The target is a Nudix hydrolase domain-containing protein from Verrucomicrobiota.

Target sequence: MALPSTSPPPNTPKRIRPVISCLLKHKDEILILKRSKLVGSFQGYWSCISGYMEKEEDPLETAYREVLEETRMPKEEISNHLLEGPFYSEAADVVFEAHWVLMETKIKRIVLDWEHEDCQWINSKKIPMEKVVPWLPTLIEYLLAKAEDI

Starting binder sequence: QEQDAEDPALFEEFMEALAEFRELAKKAGDDEDVKNKLIEVFVRIYKIFQKAKKNNPDLAEEFKRELRKLLKENKGVFDEDFLFFMAMALQ

In silico complex, binder last:
Amino acid sequence: MALPSTSPPPNTPKRIRPVISCLLKHKDEILILKRSKLVGSFQGYWSCISGYMEKEEDPLETAYREVLEETRMPKEEISNHLLEGPFYSEAADVVFEAHWVLMETKIKRIVLDWEHEDCQWINSKKIPMEKVVPWLPTLIEYLLAKAEDI
Amino acid sequence: QEQDAEDPALFEEFMEALAEFRELAKKAGDDEDVKNKLIEVFVRIYKIFQKAKKNNPDLAEEFKRELRKLLKENKGVFDEDFLFFMAMALQ
Repeated sequence: MALPSTSPPPNTPKRIRPVISCLLKHKDEILILKRSKLVGSFQGYWSCISGYMEKEEDPLETAYREVLEETRMPKEEISNHLLEGPFYSEAADVVFEAHWVLMETKIKRIVLDWEHEDCQWINSKKIPMEKVVPWLPTLIEYLLAKAEDI
Repeated sequence: QEQDAEDPALFEEFMEALAEFRELAKKAGDDEDVKNKLIEVFVRIYKIFQKAKKNNPDLAEEFKRELRKLLKENKGVFDEDFLFFMAMALQ
């Protein structure tokens, strides 16, 4: 089957959207957050901290900002980080530039903002089987494996 | 052997879910309940895709291409957060 994408119009360059996904880890537990009814998509699904990078912002700056906004955890409570990516994937006419971040935390106290209605510190082997954003198990497995290499 | 026994069932299951998605997408407009159902159907399609990925890489690539085509054909239905989550799922 010949796809239209093999002959794209010359004036439609694909838009690149840089984005971070951040997994918080405290000892052997990771933080998952349940998306609220106020978010645009995947309401009620378990996910992780995420957000779009601002122009010229680096991924760690975005991650610290989103972590503070979504959990109120300040940067000084983060003891270590791992940055992976970028990974590129396309949907429709948008190319997402994904940066995956693992952050080790000194504390477990979370205060949610409007984007999430619940959160839970879990063992990485007990990810919920229902209403989990599809890529979350892959992100968790990848980042934890990479952390063991260090 | 798992591959030989499951391929026709996976293909049929995928095509049925794809057809359901297309019908819901026609109705989506501004209806949040329909959009939530679309997400549920897409999650089901993703699980079928993951089974194919494990067992039959060529079939999985065909499924991936169909899913990307579906998202492009219906881009007005989905916001950018949905597209991000799907792009990551199809990686």

All structures and binding effects described here are computed predictions, not measurements.

## Variant 1: L71W

Q: How does the starting binder fare with L71W, in helix 3?

A: The variant ranks lower, so the starting design remains the baseline. Leucine rests against target A91. Tryptophan also reaches target E90, but binder A87 loses its backbone hydrogen bond to target S89. The bulky ring may shift the neighbouring helix out of position.

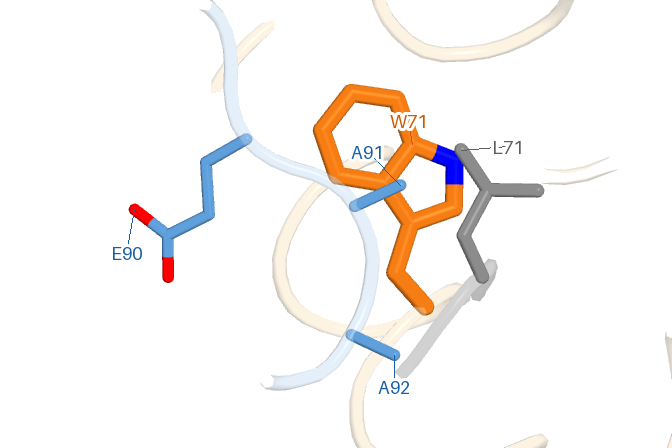
L71W is shown near target E90, A91 and A92, with the old side chain gray, the new one orange and target residues blue. In every panel, a dashed line is a polar contact in that particular model; the discussion ignores those that don't recur across predictions.

## Variant 2: E32Q

Q: What comes of removing a charge from binder helix 2 with E32Q?

A: The replacement is expected to help and enters the baseline. Glutamate has no stable contact with the target, whereas glutamine hydrogen-bonds to the backbone of target G40 and lies against target Q43. A neutral amide can donate hydrogen bonds as well as accept them, which may suit this loop better.

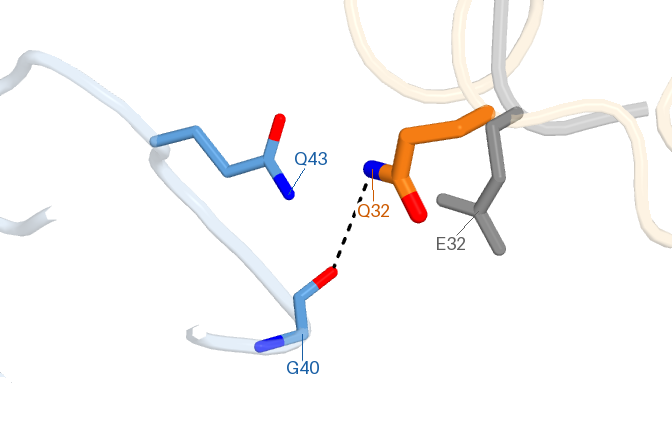
E32Q is shown with target G40 and Q43.

## Variant 3: A87I

Q: Does A87I, in binder helix 4, change the ranking?

A: It ranks lower, and alanine stays. Alanine fits against target S89 and F96, with its backbone hydrogen-bonded to S89. Isoleucine adds contact with target E90 and A91 but loses that bond, and binder L83 parts from target A92. Despite some new contacts elsewhere, the branched side chain probably keeps the helix from settling close to the target strand.

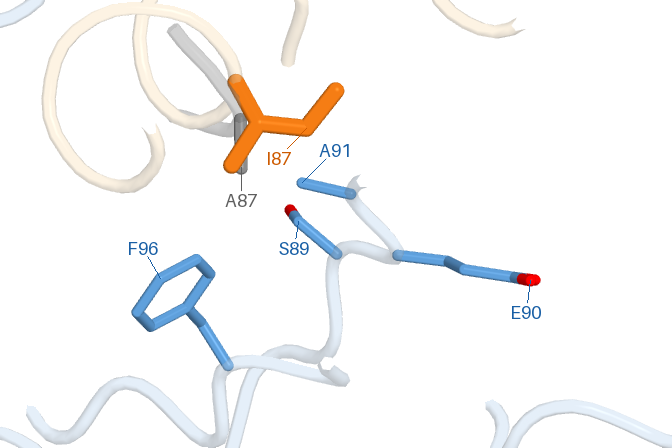
A87I appears beside target S89, E90, A91 and F96.

## Variant 4: L83F

Q: What happens when L83F puts an aromatic ring into binder helix 4?

A: The ranking is about the same, and the baseline keeps leucine. Both side chains sit against target A91, A92 and F96, so this patch seems to accept either hydrophobic shape. Among the changes elsewhere, binder D81 gains a salt bridge to target R35, while binder Y46 loses its hydrogen bond to the backbone of target P134.

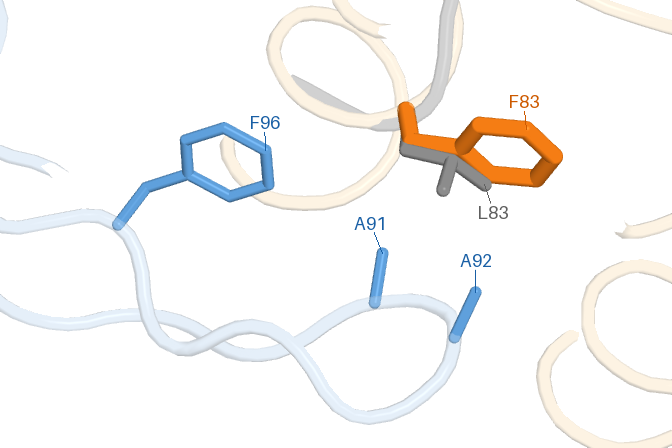
L83F is drawn with target A91, A92 and F96.

## Variant 5: Q32S

Q: How does a shorter polar side chain, Q32S, fare in binder helix 2?

A: This replacement is expected to hurt, so glutamine is retained. The hydrogen bond to the backbone of target G40 and the contact with target Q43 disappear, and serine finds no lasting partner. It is probably too short to reach the loop.

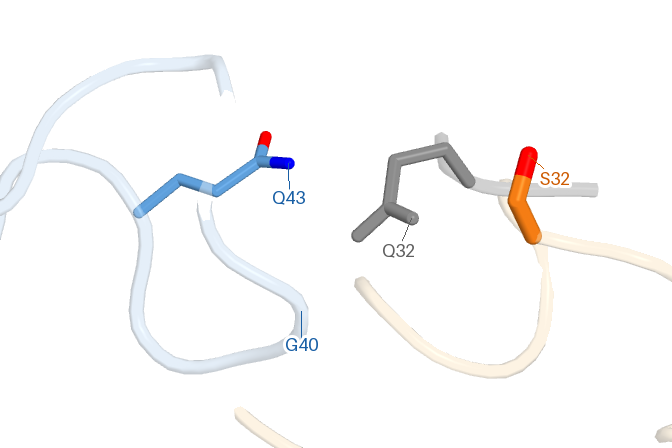
Q32S is seen near target G40 and Q43.

## Variant 6: K72Q

Q: What is the effect of K72Q in binder helix 3?

A: Little change is expected, and lysine stays. Lysine only grazes target A92 and D93, while glutamine rests on A92 and hydrogen-bonds to D93. Binder Y46, however, loses its hydrogen bond to the backbone of target P134, which may offset the local gain.

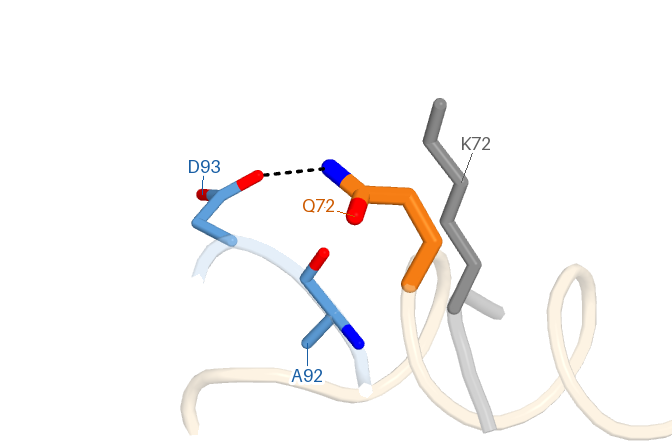
K72Q is shown beside target A92 and D93.

## Variant 7: I39A

Q: Where does the design rank when I39A trims a side chain in binder helix 2?

A: It ranks higher and becomes the baseline. Isoleucine touches target S41, F42 and Y45, and alanine keeps the contacts with F42 and Y45. Binder F42 now meets target P134 and binder K75 meets target D93, although binder R68 loses its hydrogen bond to the backbone of target E90. The smaller side chain may let the binder sit more comfortably against the target's aromatic rings.

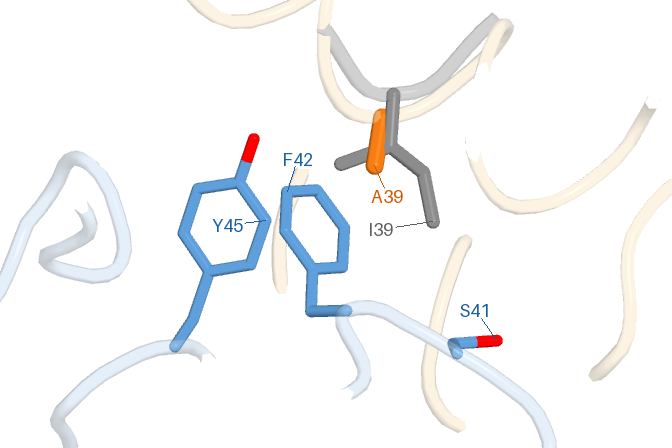
I39A appears with target S41, F42 and Y45.

## Variant 8: A89S

Q: Does adding a hydroxyl to binder helix 4 with A89S matter?

A: The variant ranks about level with the baseline and is not kept. Alanine and serine both just brush target P134 and W135, and the hydroxyl finds no hydrogen-bonding partner on the target.

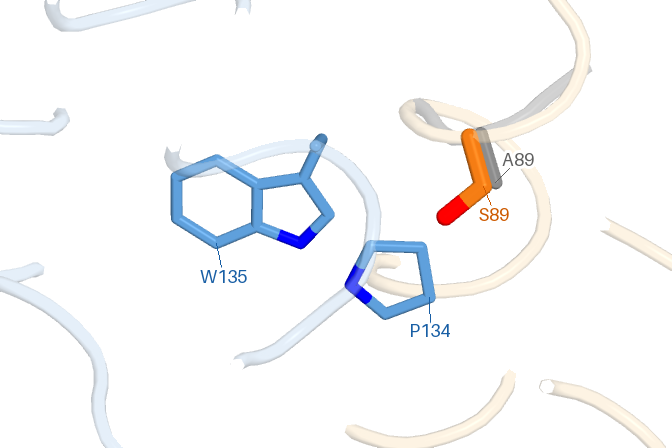
A89S is drawn near target P134 and W135.

## Variant 9: E40D

Q: What follows from shortening an acidic side chain in binder helix 2 with E40D?

A: The ranking hardly moves, so glutamate remains. Glutamate makes only glancing contact with target Y45, while aspartate hydrogen-bonds to it and forms a salt bridge with target K131. The new contacts alone do not explain the flat result, though polar bonds often do little more than repay the cost of displacing water.

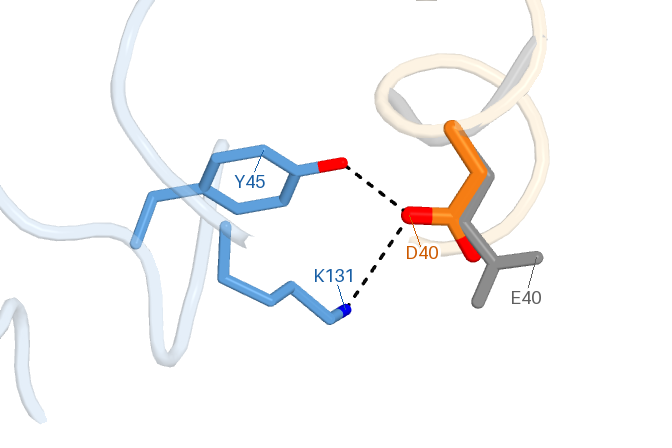
E40D is shown with target Y45 and K131.

## Variant 10: Y46H

Q: How does Y46H, in binder helix 2, compare with the baseline?

A: The two rank about equally, and tyrosine is kept. Tyrosine lies against target P134 and hydrogen-bonds to its backbone. Histidine gives up the bond but preserves the packing, which suggests that a ring against the proline matters more than the hydrogen bond.

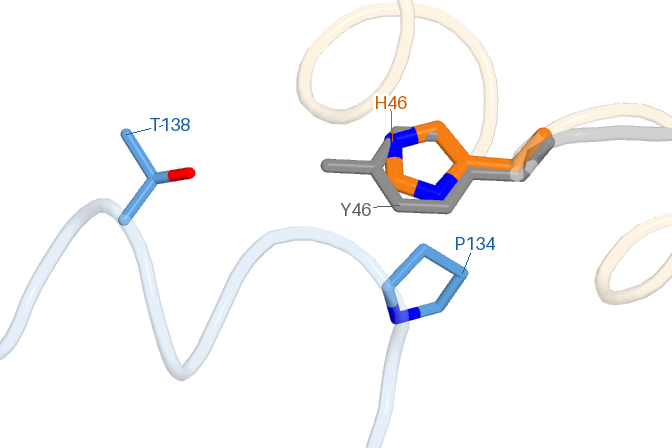
Y46H is seen beside target P134 and T138.

## Variant 11: K72Q

Q: With A39 now in the binder, what does K72Q do?

A: Again it is expected to make little difference, and lysine stays. In this baseline, the lysine sits near the like charge of target K14. Glutamine removes that pairing and touches target A92, so the unchanged ranking suggests that any repulsion is mild.

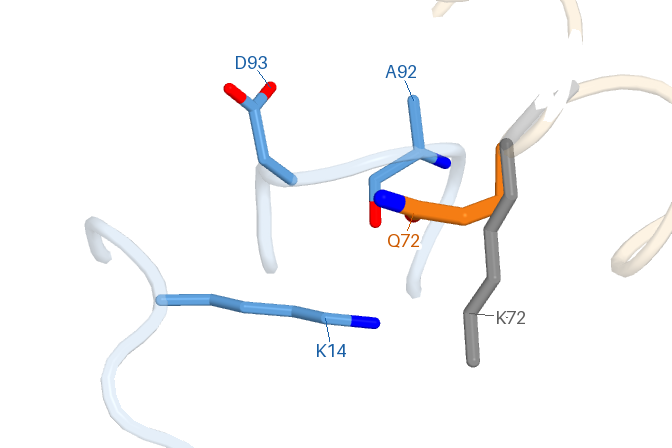
K72Q appears with target K14, A92 and D93.

## Variant 12: F85Q

Q: What happens when F85Q exchanges a ring for an amide in binder helix 4?

A: The variant ranks higher and is the new baseline. Phenylalanine contacts target R35, F42, V133 and W135. Glutamine still lies against target F42 and now hydrogen-bonds to target W135, so an amide may suit this partly polar site better.

Contacts also shift farther away. Binder R68 gains hydrogen bonds to target S89 and the backbone of target E90, while binder Q32 and D81 lose theirs to target G40 and Y52, respectively. Some of the benefit may come from this wider adjustment.

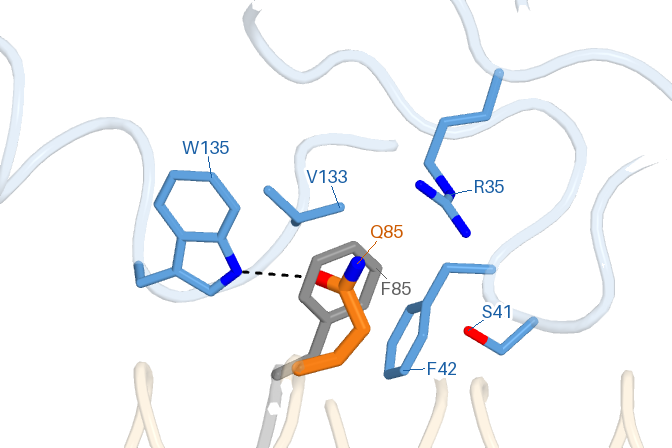
F85Q is shown among target R35, S41, F42, V133 and W135.

## Variant 13: D79T

Q: How does the design respond to D79T, in the binder loop before helix 4?

A: Its rank is essentially unchanged, and aspartate stays. Aspartate only skims target G40, and threonine makes no consistent target contact, so there seems to be little to lose.

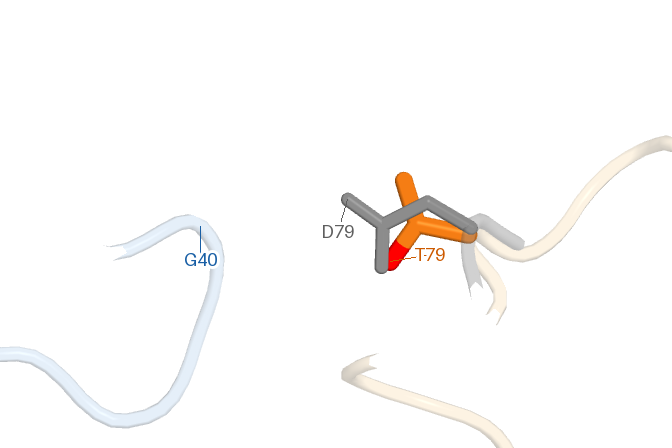
D79T is drawn near target G40.

## Variant 14: A89S

Q: Now that the binder carries Q85, how does A89S fare?

A: It is expected neither to help nor to hurt, and alanine is retained. Alanine now rests against target P134, and serine does the same. Either small side chain appears to fit.

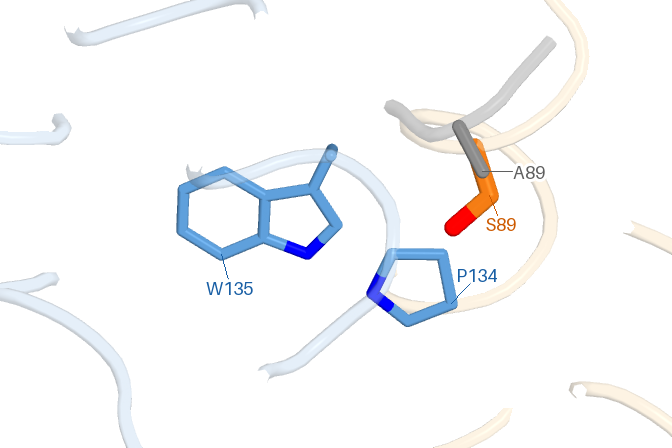
A89S is shown beside target P134 and W135.

## Variant 15: E40K

Q: What does reversing a charge in binder helix 2 with E40K do?

A: The ranking stays about where it is, and glutamate remains in the baseline. Lysine, like glutamate, scarcely reaches target Y45. Together with E40D, this suggests that charge at this position has little influence.

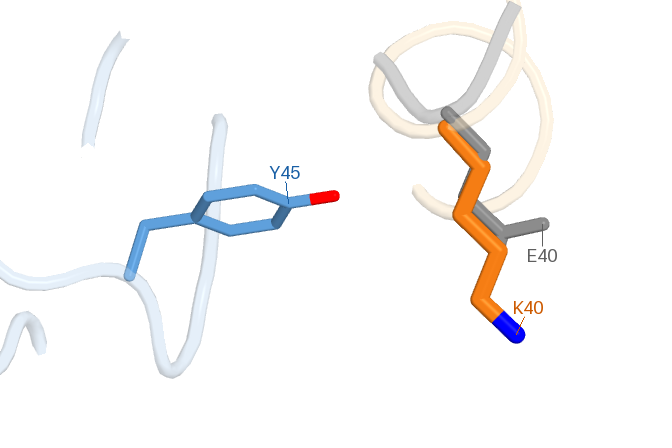
E40K appears near target Y45.

## Variant 16: Y46K

Q: How does Y46K, which puts a flexible, charged side chain into binder helix 2, rank?

A: It ranks lower, so tyrosine stays. Lysine keeps both the packing against target P134 and the hydrogen bond to its backbone. The losses lie elsewhere: binder R68 no longer hydrogen-bonds to target S89 or E90, and binder K72 loses its salt bridge to target E90. Since histidine is tolerated in an earlier baseline, a rigid ring here may help orient the whole binder.

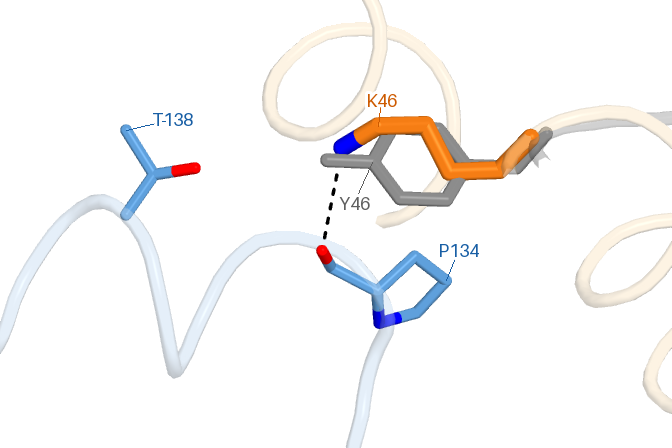
Y46K is drawn with target P134 and T138.

## Variant 17: D81H

Q: What is expected of D81H, in binder helix 4?

A: It is expected to hurt and is not carried forward. Aspartate forms a salt bridge with target R35 and hydrogen-bonds to the side chain and backbone of target S41. Histidine touches and hydrogen-bonds to R35, but loses the salt bridge and the S41 bonds. Binder K72 also loses its salt bridge to target E90. A compact, negatively charged group probably matches the arginine and serine better.

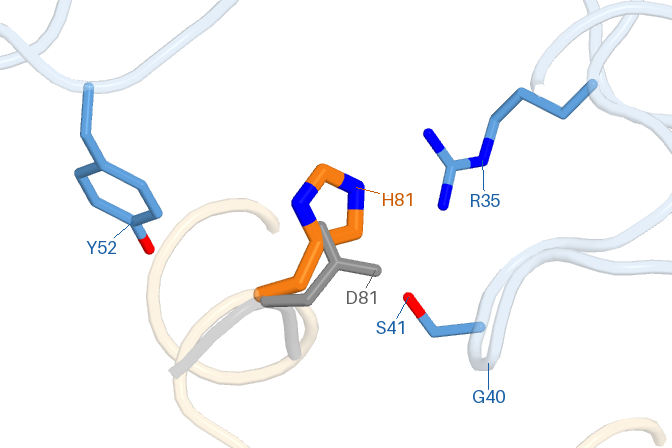
D81H is seen with target R35, G40, S41 and Y52.

## Variant 18: D79E

Q: Does lengthening the acidic side chain in the binder loop with D79E make a difference?

A: The variant ranks much like the baseline, which keeps aspartate. Both side chains make only faint contact with target G40. As with D79T, the position seems to contribute little.

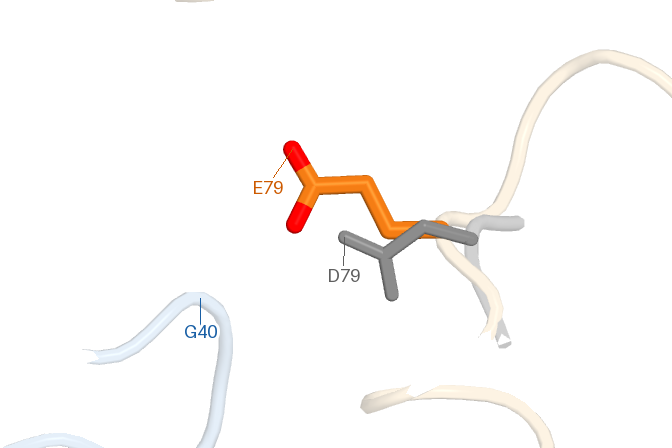
D79E is shown near target G40.

## What the target wants from a binder

The best design carries E32Q, I39A and F85Q. It ranks far higher than the starting binder, and its interface is predicted with confidence.

Final binder sequence: QEQDAEDPALFEEFMEALAEFRELAKKAGDDQDVKNKLAEVFVRIYKIFQKAKKNNPDLAEEFKRELRKLLKENKGVFDEDFLFQMAMALQ

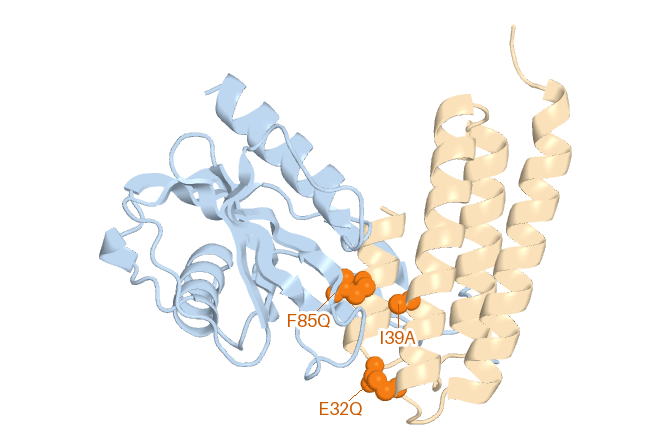
The final complex is shown with the target pale blue, the binder pale orange and the side chains that differ from the start as orange spheres.

The predictions favor a binder whose helix 4 combines hydrophobic packing with well-placed polar groups. Binder L83, F84 and M88 together cover target V19, A91, A92, F96, A98 and W135, and binder E80 pairs with target R15 and R17. Of these binder positions, only 83 is varied, and it accepts leucine or phenylalanine. The same helix does best with aspartate at 81 for target R35 and S41, glutamine at 85 for target W135, and a small alanine at 87 beside target S89.

In binder helix 2, the predictions favor a neutral amide at 32 that reaches target Q43, a small side chain at 39 against target F42, and a ring at 46 against target P134. In helix 3, they favor leucine over tryptophan at 71, next to target A91 and A92.

The changes to avoid are extra bulk at binder positions 39, 71 and 87, serine or glutamate at 32, lysine at 46 and histidine at 81. The replacements tried at 40, 72, 79 and 89 are predicted to matter little, even when they add a hydrogen bond or a salt bridge.